# Side-chain replacements in a minibinder against a Pseudomonas DUF2247 protein

A lone tyrosine stood out at this site on the DUF2247 domain-containing protein from Pseudomonas, the only aromatic side chain among acidic, polar and aliphatic neighbours on helices and loops.

Target sequence: MTLLPLNGHYIFSKTPWLNWAQLLFGLDKGYIDEQGVSSYICDSLTNSSPEQAYEIATMAPTEQNSIRVLLQSLANKNSQEEIDVTKPWIFLLLSHLLENKEQFEDPLQIIEELYSDFDYPEEIAPLVRYMPLPDGVEGSENRLYENWKTALSDYKELFSKESH

Starting minibinder, 66 residues: MDFLRSLTEKELNFLKQEAIEQLRRIRQAARNNGPNAEFYEKLIKETKEYIKYLAEILAEKKAAAQ

The two are predicted to dock like this:
Amino acid sequence: MTLLPLNGHYIFSKTPWLNWAQLLFGLDKGYIDEQGVSSYICDSLTNSSPEQAYEIATMAPTEQNSIRVLLQSLANKNSQEEIDVTKPWIFLLLSHLLENKEQFEDPLQIIEELYSDFDYPEEIAPLVRYMPLPDGVEGSENRLYENWKTALSDYKELFSKESH
Amino acid sequence: MDFLRSLTEKELNFLKQEAIEQLRRIRQAARNNGPNAEFYEKLIKETKEYIKYLAEILAEKKAAAQ
């Protein structure tokens, strides 16, 4: 199993509240591909969805090269300056990796790569096995996995405060 | 009460997914049939309105389930 790209239906099941700028960020980083964007938007369609969302949701596989342009247009209309575009993707990647950890040779190495790729976010530091431990604390993989579950729970709490 | 409102959420989601797939096929046909553009534009519009109506009913059912 490879970590990326994430499946669009999976992303919708975990974070159905992504705005256009957050979704575009994932596409630009390769966390989701064009097919995944189409699938996510298809799941998200409501009677208030803009026409460009309907267009993306109904694109044939051979047309999907236009998805980035349409999604960029949607994101520009929303003026997303104060929205954190990165934390949802950290959550999604960590969630997917944990749920499928048995299918990866070294899930903890992948966490180290994510920590670096996201420019060393402090909330992820407890998951990184090369980090120094507090005095008197013994390191174990079980502790790292417990910290991992705690970090995901903290993200969920953060998002529920913001989704109102 | 119309027929669609009598359906379950599962049945309505199935219809919505089928309508989106139909819209995809209509758009492909429109691309291949330039002389019939007005006809296909009408079909696209009607299919989008149908999808919006299904989504509206789904939202009402989800709200009623609270």

Every structure and binding effect described here was computed, and none was measured. Each step modified the template, meaning the best design up to that point. Replacements were always in the binder, and residues of the target are labelled as such.

## Step 1: R27->D

Aspartate reversed the charge of R27 on helix 1. The starting design had no reliable pose, so the arginine's partners were unknown. The variant was predicted to bind more weakly and was dropped. It had no reliable pose either, though an added carboxylate plausibly suited this acidic site poorly.

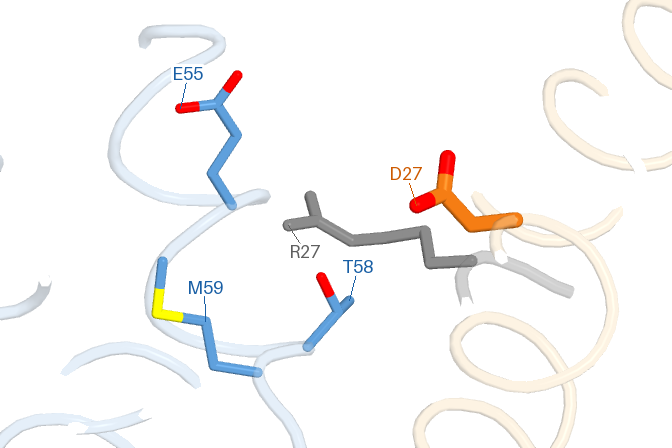
R27->D near target E55, T58 and M59, with the old side chain gray, the new one orange and target residues blue. Throughout, dashed lines are the polar contacts of just the one model drawn; the description keeps to bonds found in a majority of the models.

## Step 2: R31->Q and I51->L

R31 on helix 1 became glutamine and I51 on helix 2 became leucine, neither having had assignable contacts. Predicted affinity rose, and the pair entered the template.

A defined pose emerged. Q31 hydrogen-bonded to target T62 and E63, while L51 lay against target Y54. Either the amide's polar contacts or leucine's fit to the ring could have settled the complex, but their shares were not separated.

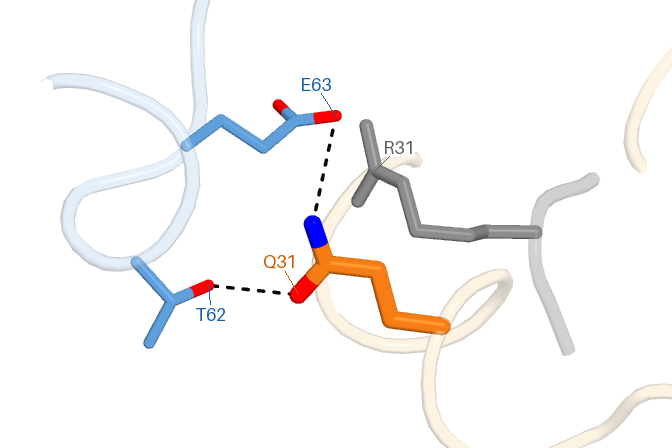
R31->Q beside target T62 and E63.

## Step 3: R24->F and R27->K

Two helix 1 arginines were replaced together. R24 had hydrogen-bonded to target S38 and the A57 backbone and touched T58. R27 had formed salt bridges with target E55 and E63, hydrogen-bonded to T58 and rested against M59.

The predicted effect was strongly negative, and the template stood. The binder could no longer be placed reliably. Phenylalanine cannot donate hydrogen bonds, and lysine keeps the charge without arginine's broad guanidinium group, so either might have been responsible.

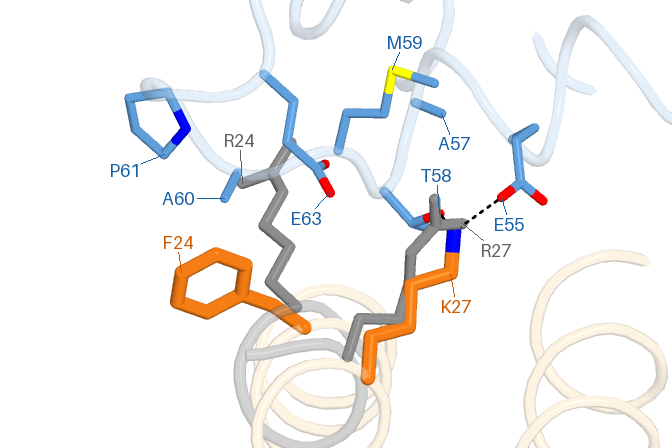
R24->F and R27->K among target E55, A57, T58, M59 and E63.

## Step 4: R27->E

Glutamate replaced R27, the bridge between target E55 and E63. Predicted affinity fell sharply, so arginine stayed. No dependable pose remained, probably because a negative charge between two target carboxylates turned attraction into repulsion.

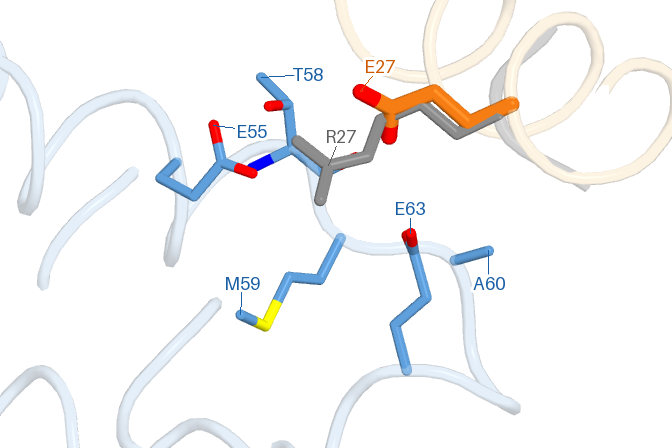
R27->E laid onto the earlier design's pose, near target E55, T58 and E63.

## Step 5: K52->R

K52 on helix 2, which paired with target E51 and leaned on target Y54, became arginine. The replacement was predicted to be tolerated, without gain, and was not kept. R52 preserved both contacts and added hydrogen bonds to the target backbone at N47 and S49, which apparently brought no net benefit.

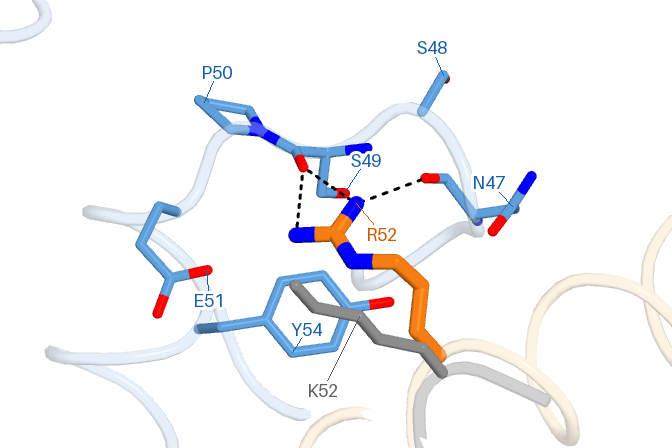
K52->R with target N47, S49, E51 and Y54.

## Step 6: E56->L

Leucine took the place of E56, a helix 2 residue resting against target N47. This was predicted to be advantageous and was carried forward. L56 touched the same asparagine, so the contacts alone did not explain the gain. Removing a negative charge near an acidic target may have helped.

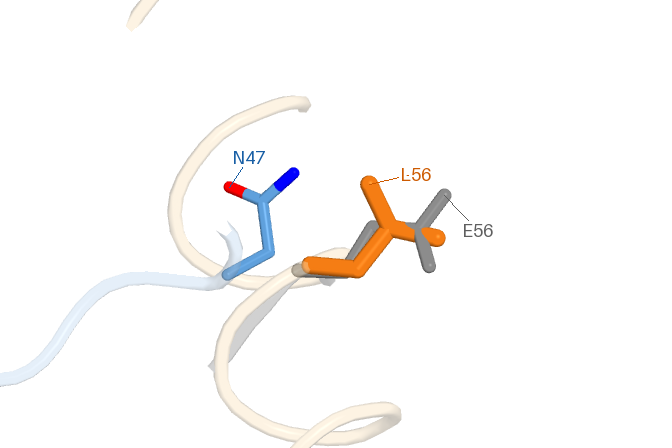
E56->L next to target N47.

## Step 7: A29->L

A29 on helix 1, which had no lasting contact with the target, was enlarged to leucine. Predicted affinity hardly moved, and alanine remained. The leucine found no partner either, suggesting that this position lay outside the interface.

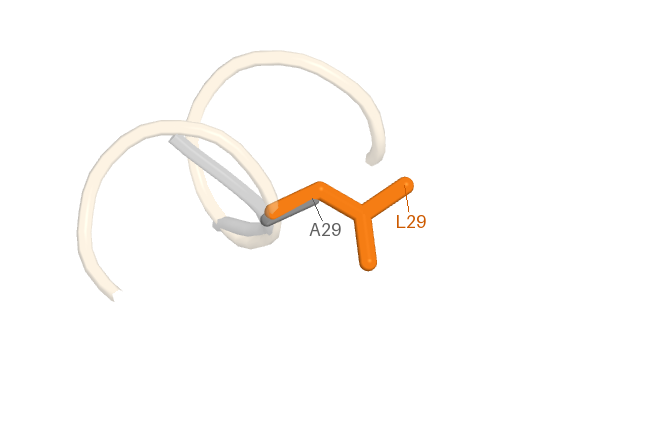
A29->L, with no target residue close enough to draw.

## Step 8: Q28->R

Arginine replaced Q28 on helix 1, which had sat against target A60 and hydrogen-bonded to target T62. The change was predicted to be harmful and was discarded. R28 only grazed target A60 and P61, and the hydrogen bond was gone. The longer side chain probably fitted this turn of the target less well than the amide had.

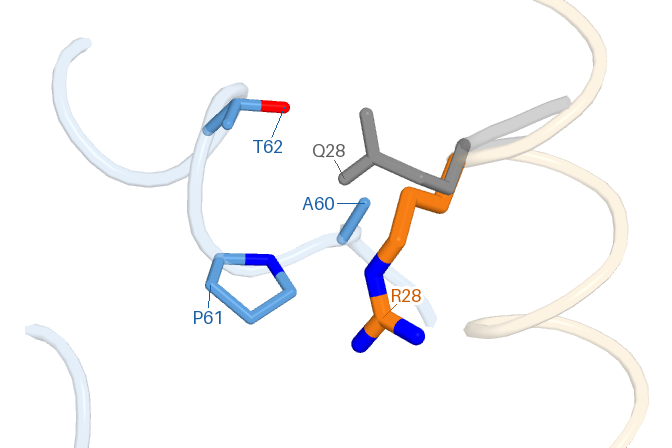
Q28->R near target A60, P61 and T62.

## Step 9: R24->Q

R24, in contact with target S38, A57 and T58, became glutamine. The variant was predicted to bind more tightly and became the template.

Q24 gave up the bond to target S38 but still hydrogen-bonded to the A57 backbone and lay against T58. A compact, neutral donor seemed sufficient here, perhaps because it cost less to immobilize and desolvate than arginine.

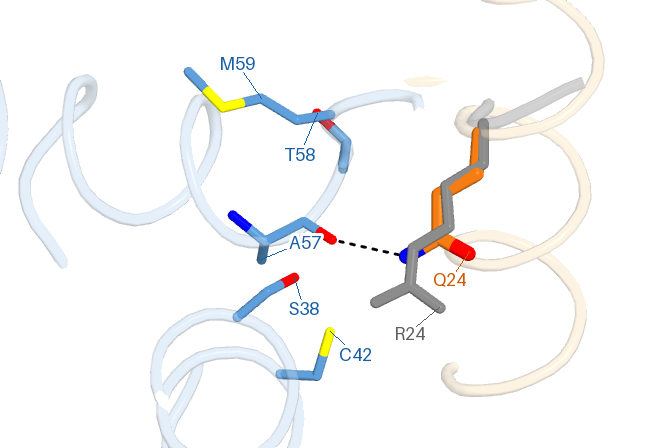
R24->Q with target S38, A57, T58 and M59.

## Step 10: K52->R

Arginine was tried again at position 52, now alongside L56 and Q24, with the lysine still contacting target E51 and Y54. This time the predicted effect was negative, and lysine stayed. R52 made the same contacts as in step 5, leaving the difference unexplained. A replacement's value may depend on the template that receives it.

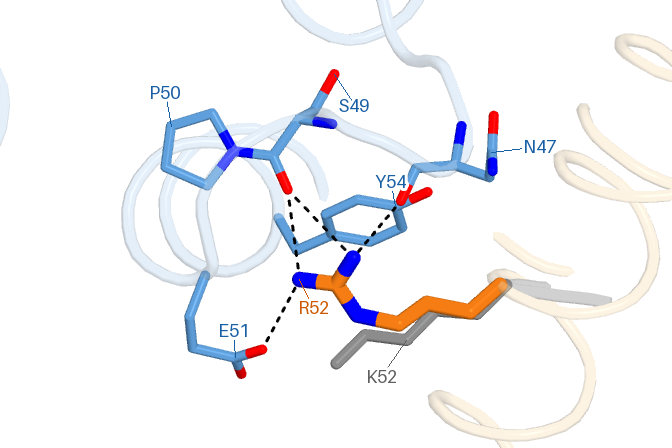
K52->R beside target N47, S49, E51 and Y54.

## Step 11: A55->I

A55 on helix 2, whose methyl group met target T46 and N47, became isoleucine. The replacement was predicted to be helpful and joined the template.

I55 reached target L45, T46 and Y54. The branched hydrocarbon probably filled space between the target's loop and its tyrosine ring, outweighing a lost hydrogen bond from binder K16 to the target L45 backbone.

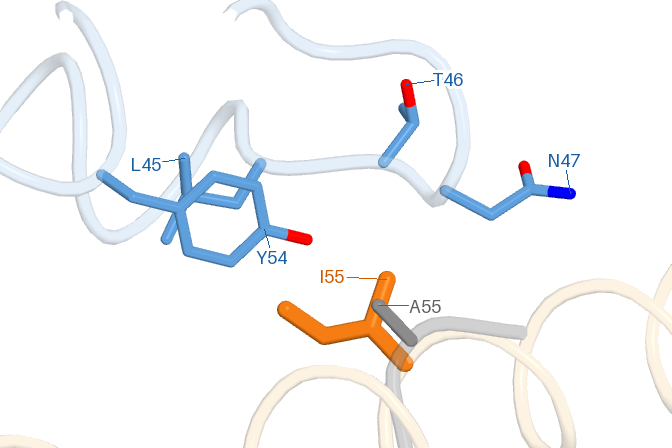
A55->I among target L45, T46, N47 and Y54.

## Step 12: K52->R and A59->E

Arginine replaced K52, the partner of target E51 and Y54, while glutamate replaced A59, which brushed target N47 from helix 2. Together they were predicted to be harmless but no better, and neither was retained.

R52 kept lysine's partners, E59 lay against target T46 and N47, and both hydrogen-bonded to the N47 backbone. Binder K16 gained a bond to the target C42 backbone, while Q31 lost its bond to target E63. Gains and costs may have cancelled.

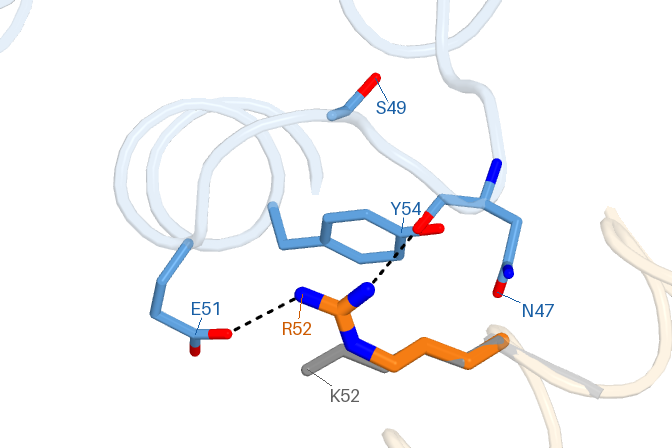
K52->R near target N47, S49, E51 and Y54.

## Step 13: L23->A

L23 on helix 1, which lay against target T58, was trimmed to alanine. Predicted binding was essentially unchanged, and the template kept leucine.

A23 still touched target T58. Binder R27 lost its contacts with that threonine and its bond to the target E55 backbone, while K16 gained one to the target C42 backbone. Leucine's bulk appeared dispensable.

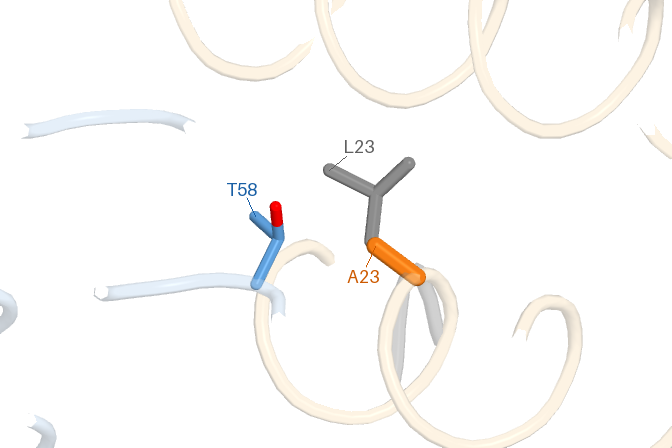
L23->A beside target T58.

## Step 14: L23->F and K52->T

Phenylalanine replaced L23, next to target T58, and threonine replaced K52, next to target E51 and Y54. The pair was predicted to be severely damaging and was rejected.

F23 touched target C42 and T58, whereas T52 made no persistent contact. Binder Q24 lost touch with target M59, and R27 lost hydrogen bonds to target T58 and the E55 backbone. The missing lysine salt bridge was a plausible cause, but so was displacement of helix 1 by the ring.

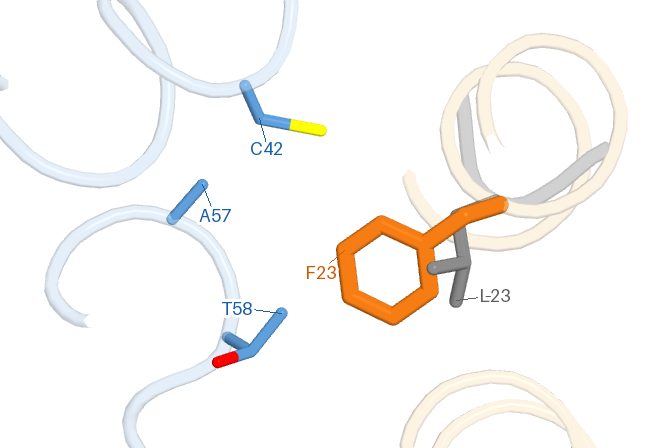
L23->F near target C42, A57 and T58, with the old binder laid onto the new pose.

## Step 15: Q31->E and K52->N

Q31, hydrogen-bonded to target T62 and E63, became glutamate, and K52, paired with target E51, became asparagine. Predicted affinity fell steeply, leaving the template as it was.

E31 held only target T62, and N52 merely skimmed target Y54. Binder K16 gained a bond to the target D43 backbone, and Q24 lost target M59. Adding an acid and removing a base both probably worked against this acidic surface, in unknown proportions.

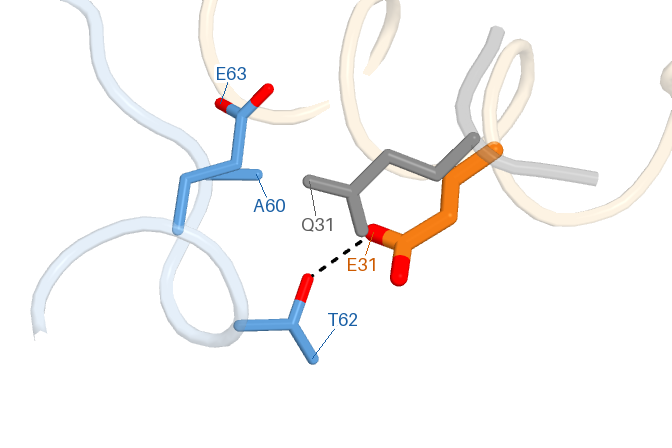
Q31->E with target A60, T62 and E63.

## Step 16: Q31->V

Valine removed the Q31 amide that bonded to target T62 and E63. The predicted effect was neutral, and glutamine was retained. V31 still rested on target E63, while binder Q28 gained packing and a backbone hydrogen bond with target T62. The hydrogen bonds of Q31 thus seemed replaceable, possibly because its neighbour compensated.

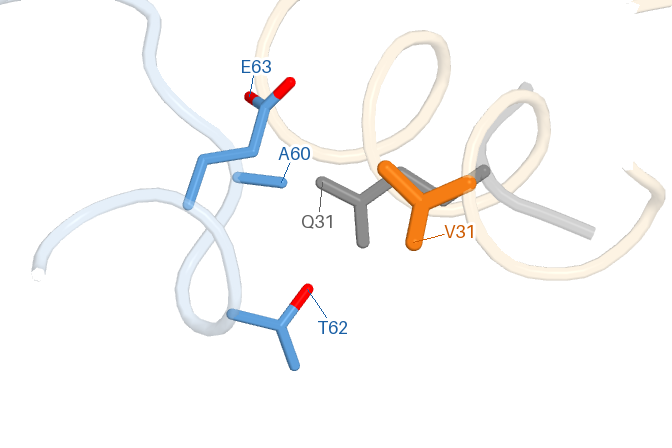
Q31->V near target A60, T62 and E63.

## Step 17: Q28->V

Valine next replaced Q28, the partner of target A60 and T62. The design was predicted to bind more weakly and was set aside.

V28 scarcely reached target A60 and could not bond to T62. Binder R27 lost hydrogen bonds to target T58 and the E55 backbone, and Q31 lost packing against target E63, although K16 gained a bond to the target C42 backbone. Together with step 8, this suggested that position 28 needed both glutamine's reach and its amide.

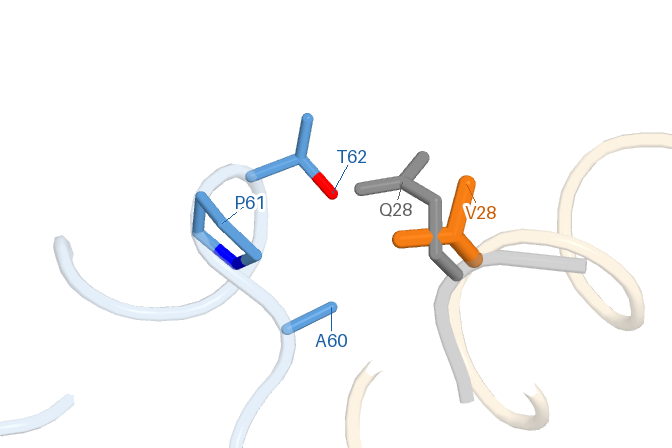
Q28->V beside target A60, P61 and T62.

## Step 18: Q31->Y and K52->L

Tyrosine replaced Q31, by target T62 and E63, and leucine replaced K52, by target E51 and Y54. The combination was predicted to be harmful and was not adopted.

Y31 lay against target T62 without hydrogen bonding, and L52 kept target Y54 but lost the salt bridge. New contacts from binder K16 to target C42 and from binder Q28 to target T62 evidently fell short. Losing the charge at 52 may have mattered, though that was never tested alone.

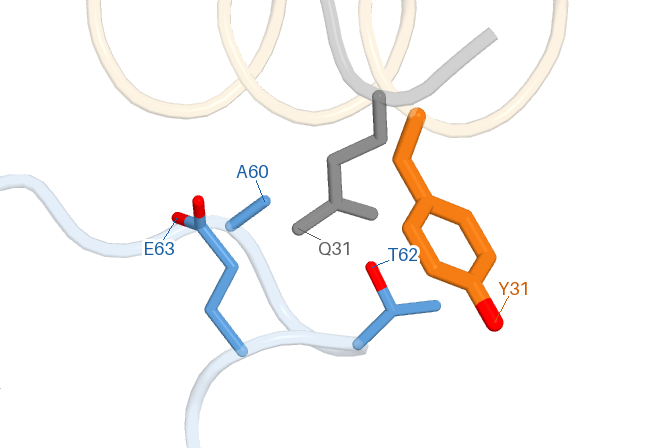
Q31->Y near target A60, T62 and E63.

## The final template

The best design came from step 11 and carried R24->Q, R31->Q, I51->L, A55->I and E56->L. It was predicted to bind far more tightly than the start, with a confidently modelled interface.

Final sequence: MDFLRSLTEKELNFLKQEAIEQLQRIRQAAQNNGPNAEFYEKLIKETKEYLKYLILILAEKKAAAQ

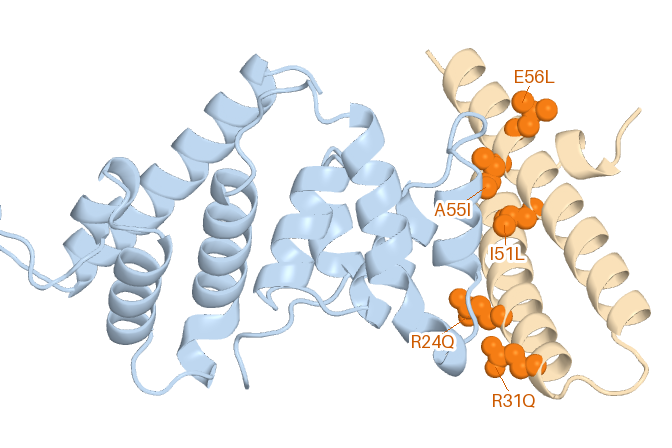
The whole final complex, with the target pale blue, the binder pale orange and side chains that differ from the start as orange spheres.

## What this target wanted from a binder

On helix 1, the predictions favored arginine at 27, bridging target E55 and E63, flanked by glutamines at 24 for the target A57 backbone and at 28 for target A60 and T62. Position 31 accepted glutamine or valine, and 23 leucine or alanine. Binder I20 touched target C42 but was never varied.

On helix 2, they favored aliphatic side chains: L51 and I55 around target Y54, and L56 against target N47. Lysine was the safest choice at 52, sharing target E51 with the untested binder K48.

The predictions argued against an acid at 27 and against arginine or valine at 28. Uncharged residues at 52 also looked risky, as did F24 with K27, though that evidence came only from paired replacements. Extra hydrogen bonds alone did not ensure higher predicted affinity.